The target is small ribosomal subunit protein uS8 from a candidate division WOR-3 bacterium.

Target sequence: MDAFADFLTRIRNGFRIRQREVSAPYARMKYELARVLLEEGFISNFQVEGEGHHKRIIISLKYDEDGASVIRGIEMISRQSRRLHVGVDQIPKVIGGLGVAVLTTSRGVMTDRDARRKRVGGEPICKVW

Starting minibinder sequence: QPFEFTADTEADLKIAIKLLDLYVRAVRKAAGSEDDDKRRRYEREAEDYFDDLILVLRQILNQ

Structure prediction before any mutation:
């Protein structure tokens, strides 16, 4: 999972220095996270460019009218060797409910709120706030 | 001499204040619980809020 952790680090570094965009080599999981971030309003846009080995994902970072980044933090949920599937009632709150947990589920990658609405459990992979 | 208070600082401080409030409430609920299972749940909640609070405070210091 080094590539996914690197992706989160690129996003984190990007908004800390006020970048308009960050990019990384394409991967399915990066695409799924970007989709969730866009749907939740954490980023303004994303796109996929290129083909084959040159395929990249590009994230447009979002800032509010005061200049603060909309994403305040993004972190791996470090589960190391736990292939933990949590049930719907065990899905954690993130930052007291201000943020979201992103989970992999049998029905796709989604937020804690979407997982509860669809009544599915899954494996939490990162938190965003 | 004024210190710099950025929009990033303000946003993170608001989050930290909410986390502190949630932490204090969870601690009080644990202290008032007579049921061991209930008390342990509130203690776990308090630990999670505290860990999140420390994370946010470290972000503020590293800006």

All structures here are computed, as is every verdict on whether an edit strengthens, weakens or maintains binding; nothing is measured.

What follows from D8->E, I15->P and V56->W in the starting binder? In helix 1, D8 forms salt bridges with target R18 and R72 and hydrogen-bonds to the S69 backbone, while I15 rests on target R72 and L98. In helix 2, V56 grazes target W129.

Prediction: Binding is weaker, with no reliable placement on the target, so the starting design stays. Proline in mid-helix removes a backbone hydrogen bond and is a plausible culprit, though the edits cannot be separated.

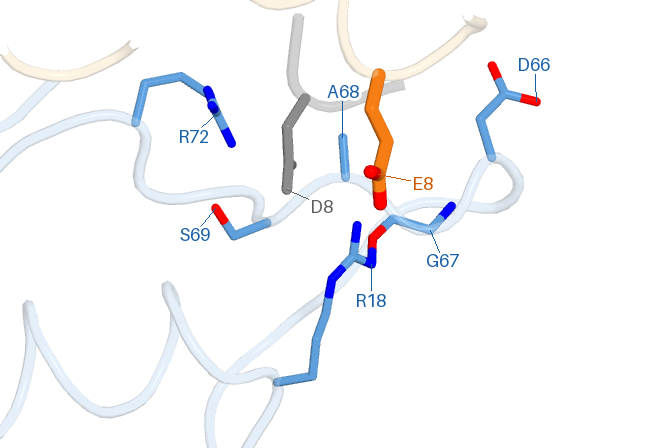
D8->E, overlaid on the earlier pose near target R18, S69 and R72, with the old side chain gray, the new one orange and target residues blue. Each close-up shows one of several predicted models, with close polar atoms joined by dashes; the text counts only contacts that most of the models share.

How does the binder fare with A11->V and L55->T? A11 in helix 1 lies against target R72, and L55 in helix 2 against target W129.

Prediction: The pair is helpful, and this becomes the best design so far. Both contacts persist. Binder D52 gains a hydrogen bond to the target G96 backbone but loses its salt bridge to K127, and binder D8 loses a backbone hydrogen bond to R72. Valine may cover the arginine's hydrocarbon stem better, but either edit could be responsible.

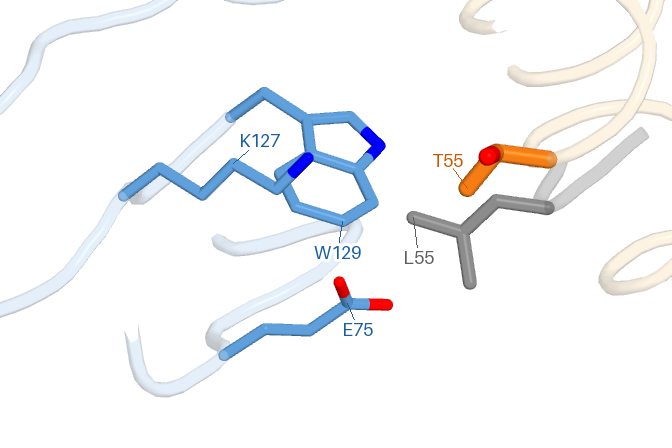
L55->T beside target E75, K127 and W129.

What do A7->P and D48->E do to this design? A7, early in helix 1, touches target loop residues D66 and A68; D48 in helix 2 has no lasting target contact.

Prediction: Binding is much weaker, and the binder's position becomes uncertain. The contacts do not explain so large a loss, and both edits are dropped.

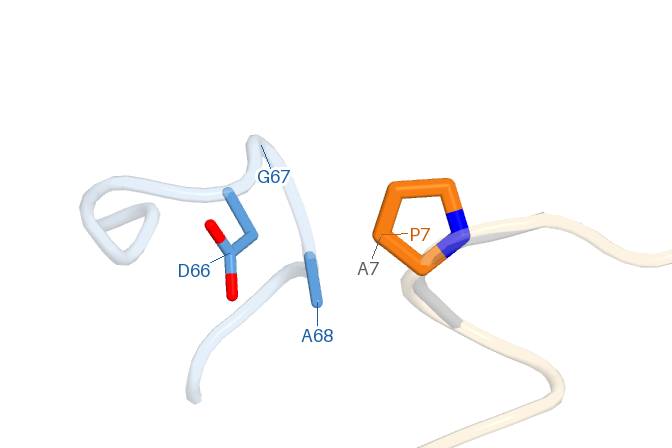
A7->P next to target D66, G67 and A68.

What happens with D8->M and D12->Q? Binder D8 pairs with target R18 and R72, and D12, one helical turn along, also pairs with R72.

Prediction: These edits are very harmful, leaving no dependable model of the complex. Neither replacement is charged, so the likely cause is the loss of the salt bridges to both arginines.

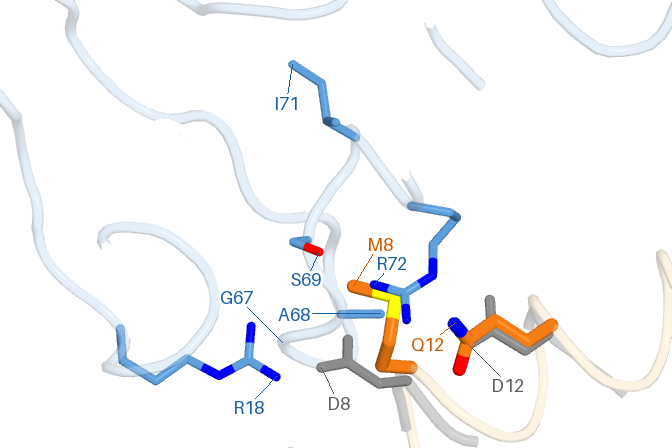
D8->M and D12->Q, overlaid on the earlier pose near target R18, S69 and R72.

Consider R25->K in helix 1, with E43->A and D48->E in helix 2. None of these binder residues contacts the target consistently. What is the effect?

Prediction: Binding is weaker, and the edits are set aside. The new side chains make no lasting target contacts either, so any effect is presumably indirect, perhaps through the binder's own fold.

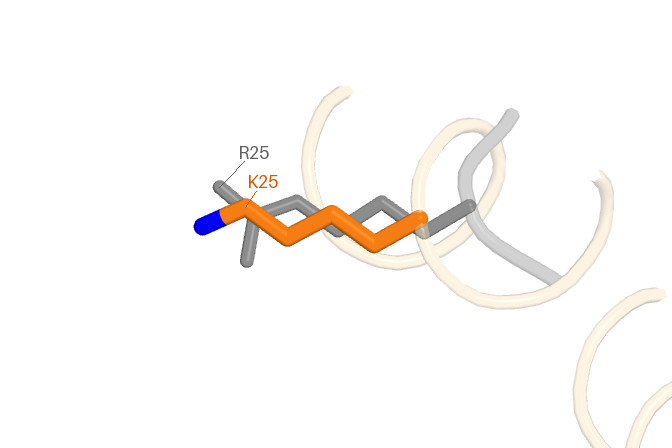
R25->K, with no target residue close enough to be drawn.

How does a design with A7->P, D48->E and D52->G compare with the best so far? Binder A7 meets target D66 and A68, and D48 has no regular partner. D52 lies against target I95 and hydrogen-bonds to the backbone of I95 and G96.

Prediction: Binding is far weaker, and no clear binding arrangement emerges. The first two edits already fared badly together, so this says little about glycine at position 52.

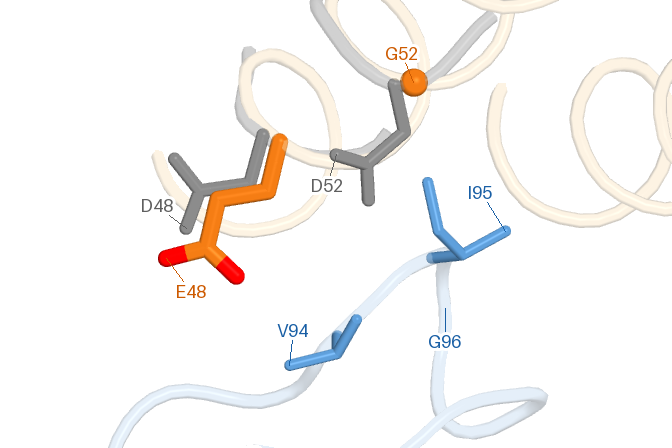
D52->G and D48->E, overlaid on the earlier pose by target V94, I95 and G96.

What about A7->V, D52->W and Q59->Y? Binder A7 sits by target D66 and A68, D52 bonds to the backbone at target I95 and G96, and Q59 in helix 2 hydrogen-bonds to the target R72 backbone.

Prediction: The combination is very harmful, and the complex cannot be modelled with confidence. Two bulky rings replace polar side chains that lie close to target backbone, so crowding and a lost Q59 hydrogen bond are reasonable suspects.

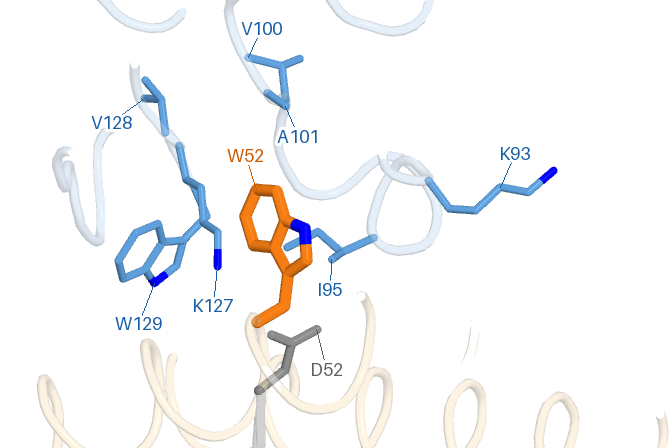
D52->W among target K93, I95, K127 and W129.

Where do D12->E, L19->V and T55->I lead? Binder D12 forms a salt bridge with target R72, L19 in helix 1 leans on target I95, and T55 touches target W129.

Prediction: Binding is much weaker, with no settled position for the binder. Glutamate keeps the charge but extends it, while valine shortens a hydrophobic side chain. Reach may matter here as well as chemical class, though no edit is isolated.

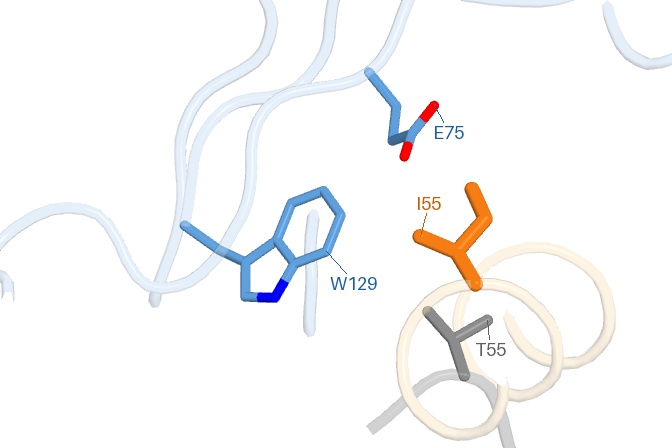
T55->I near target E75 and W129.

What comes of A7->P, E10->R and I15->M, all in helix 1? Binder A7 contacts target D66 and A68, E10 has no stable partner on the target, and I15 touches target L98.

Prediction: Binding is much stronger, making this the best design so far. P7 keeps the contacts of alanine, R10 stays free of the target, and M15 spans target R72, L98 and W129. Binder Q59 gains a hydrogen bond to W129, while D8 loses touch with A68. Flexible methionine may fill the space better than branched isoleucine, although the credit belongs to all three edits together. Proline evidently can fit at position 7, probably because it lies near the start of the helix.

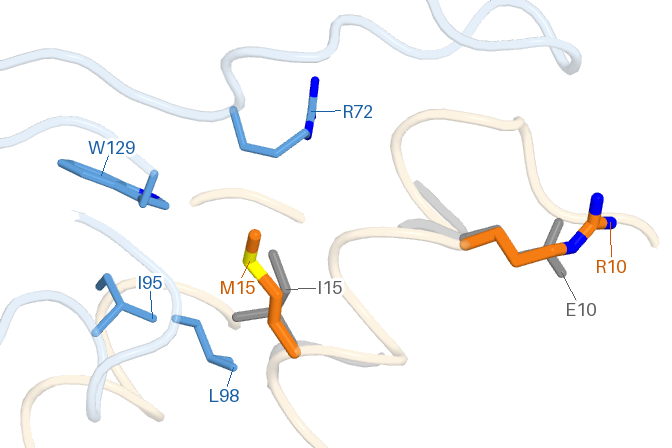
I15->M and E10->R, with target R72, I95, L98 and W129.

Starting from there, what do K18->R and D52->Q change? Binder K18 in helix 1 lies along target L98, and D52 touches target I95 and hydrogen-bonds to the G96 backbone.

Prediction: The edits are very harmful, and the binder is no longer placed reliably. Both side chains grow, which may crowd the target loop running from I95 to L98.

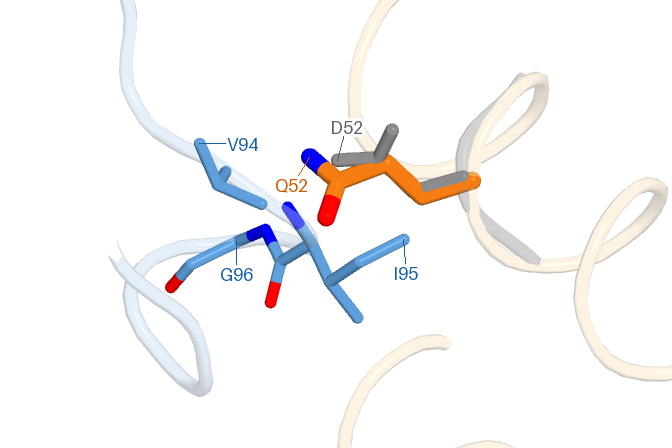
D52->Q, overlaid on the earlier pose at target V94, I95 and G96.

How do D8->R, D12->S and D52->N play out? Binder D8 pairs with target R18 and R72, D12 with R72, and D52 meets target I95 and G96.

Prediction: Binding is far weaker, without a trustworthy model of the complex. Three negative charges disappear and a positive one arrives beside two target arginines, so repulsion probably replaces attraction.

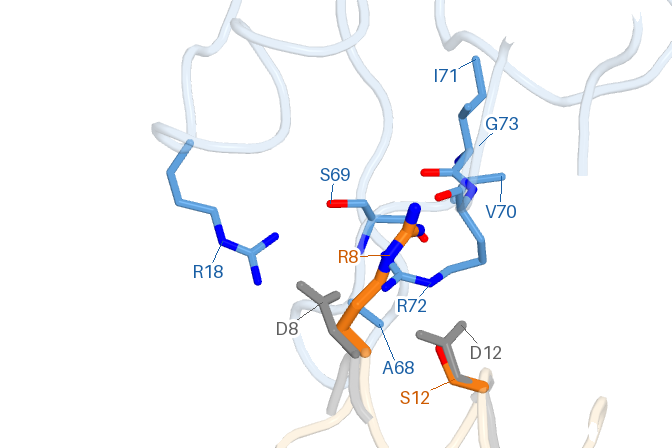
D8->R and D12->S, overlaid on the earlier pose near target R18, S69 and R72.

What is the result of D8->S with V11->I? Binder D8 holds target R18, R72 and the S69 backbone, and V11 rests on R72.

Prediction: Binding is weaker, so neither edit is kept. I11 still meets R72, but S8 only brushes target A68 and R72. Contacts shift elsewhere: binder M15 trades target L98 for I95, and D52 regains its salt bridge to K127. These shifts apparently do not make up for the salt bridges and hydrogen bond lost at position 8.

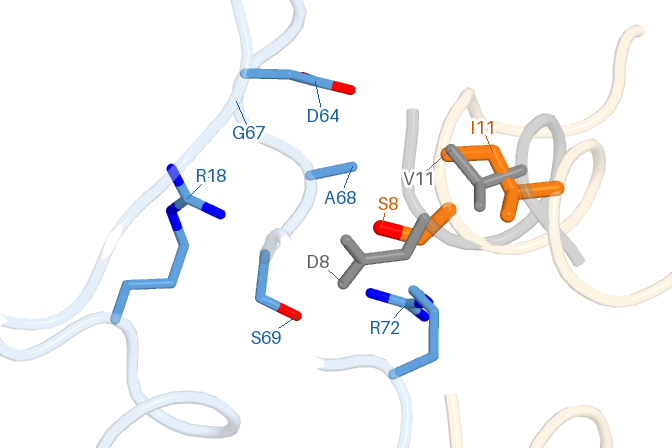
D8->S and V11->I, with target R18, A68, S69 and R72.

How does the binder respond to D12->L and L19->R? Its D12 is salt-bridged to target R72, and its L19 sits against target I95.

Prediction: The design suffers a large loss in binding, and its placement is uncertain. Each edit seems mismatched: leucine cannot pair with a charge, and arginine brings a charge to a hydrophobic contact.

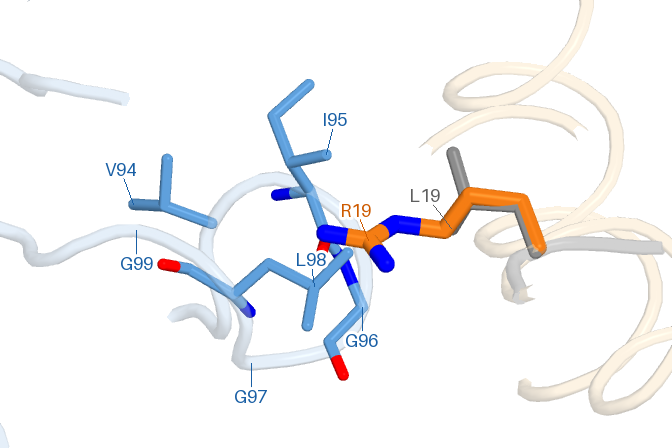
L19->R, overlaid on the earlier pose by target I95, G96 and L98.

What do Y49->L and D52->G in helix 2 bring? Binder Y49 lies over target G96, while D52 touches I95 and hydrogen-bonds to the G96 backbone.

Prediction: Binding is stronger, and this is now the best design so far. L49 keeps the G96 contact, and G52 only skims I95 and G96. Binder T55 gains contact with target I95, and L19 with L98. Smaller side chains may let the helices settle against this loop; in this pairing, at least, the D52 hydrogen bond is dispensable.

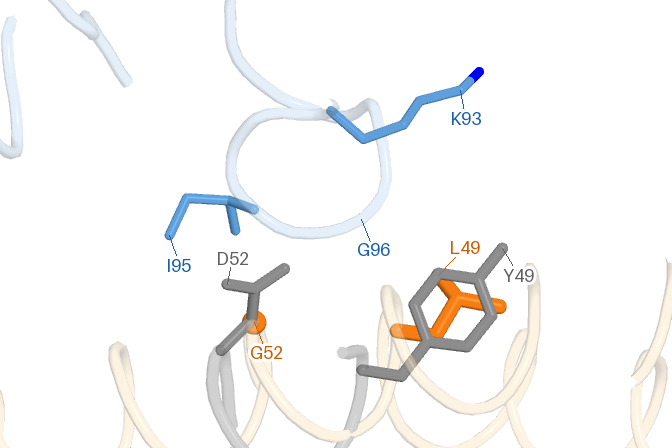
D52->G and Y49->L beside target K93, I95 and G96.

With those edits in place, what follows from L49->W and V56->D? Binder L49 touches target G96, and V56 now lies against target I95.

Prediction: They are very harmful, and no convincing complex forms in the model. Aspartate puts a charge against a hydrophobic side chain, and tryptophan may be too large beside G96.

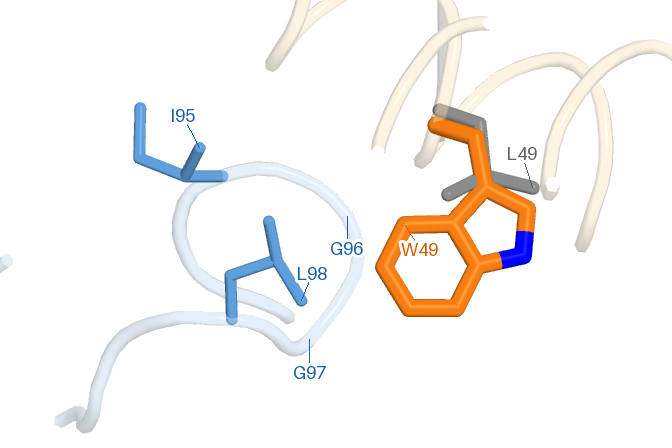
L49->W, overlaid on the earlier pose near target I95, G96 and L98.

How about L19->Y and Q59->L? Binder L19 contacts target I95 and L98, and Q59 hydrogen-bonds to target W129 and the R72 backbone.

Prediction: Binding is much weaker, with the binder's position unresolved. Leucine cannot make glutamine's hydrogen bonds, and tyrosine may fit poorly where L19 sat.

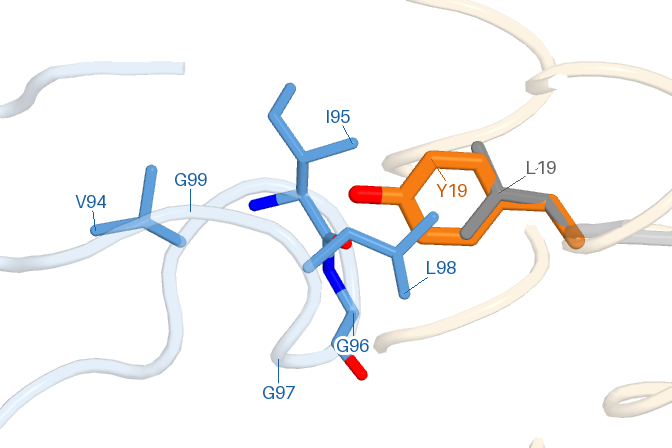
L19->Y, overlaid on the earlier pose along target I95, G96 and L98.

What is the effect of D8->T and L22->V? Binder D8 engages target R18, R72 and the S69 backbone, whereas L22 in helix 1 just reaches target L98.

Prediction: This pair is very harmful, giving no dependable placement. Lost charge at position 8 is the likelier cause, in line with the other neutral replacements there, though valine could also unsettle the helix.

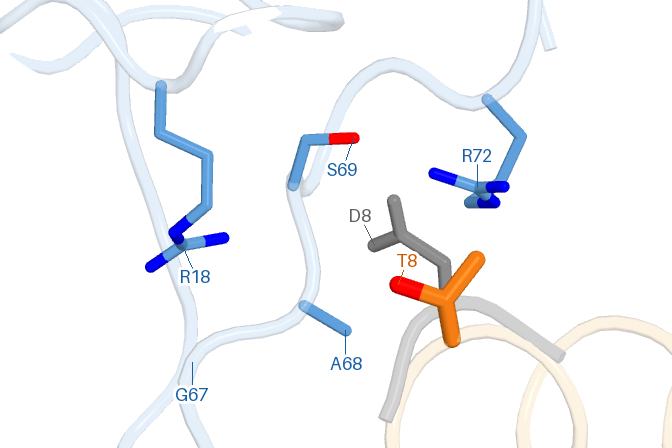
D8->T near target R18, S69 and R72.

What happens with V11->G and K18->H? Binder V11 lies against target R72, and K18 against target L98.

Prediction: Binding is far weaker, and the arrangement of the complex is in doubt. Glycine removes the side chain covering R72 and tends to loosen helices, while histidine lacks lysine's long hydrocarbon stem. Either could contribute.

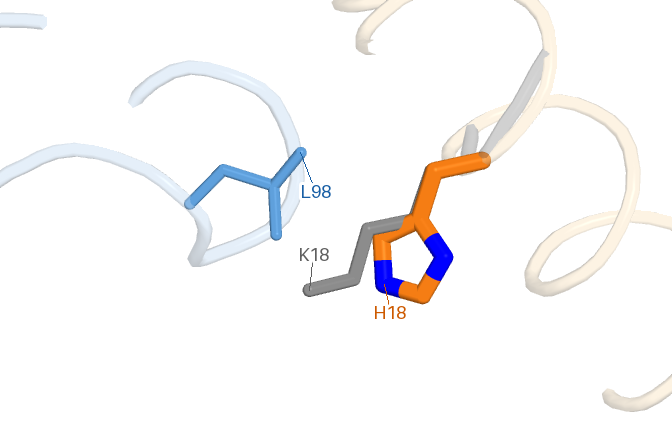
K18->H, overlaid on the earlier pose beside target L98.

The best design overall carries A7->P, E10->R, A11->V, I15->M, Y49->L, D52->G and L55->T. Its interface is modelled with confidence, and its predicted binding is much stronger than that of the starting binder.

Final sequence: QPFEFTPDTRVDLKMAIKLLDLYVRAVRKAAGSEDDDKRRRYEREAEDLFDGLITVLRQILNQ

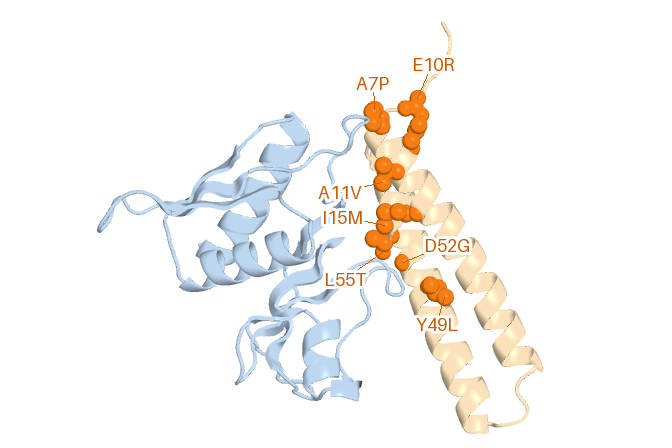
The whole final complex, with the target pale blue, the binder pale orange and side chains that differ from the start as orange spheres.

Against this target, the predictions favor aspartates at binder positions 8 and 12, where D8 pairs with target R18 and R72 and D12 also pairs with R72. Every design that replaces either fares worse, even with glutamate, though always alongside other edits. Nearby, they favor nonpolar side chains: V11 and M15 on target R72, and P7 against the D66 and A68 loop. Binder Q59 supplies hydrogen bonds to target W129 and the R72 backbone.

Around target I95, G96 and L98, the predictions favor modestly sized, largely nonpolar surfaces from binder L19, L49, T55 and V56 and the stem of K18, with glycine at position 52 when paired with L49. They argue against neutral or positive residues facing the target arginines, new charges against I95, added bulk at binder positions 19, 49, 52 and 56, and proline in the middle of helix 1.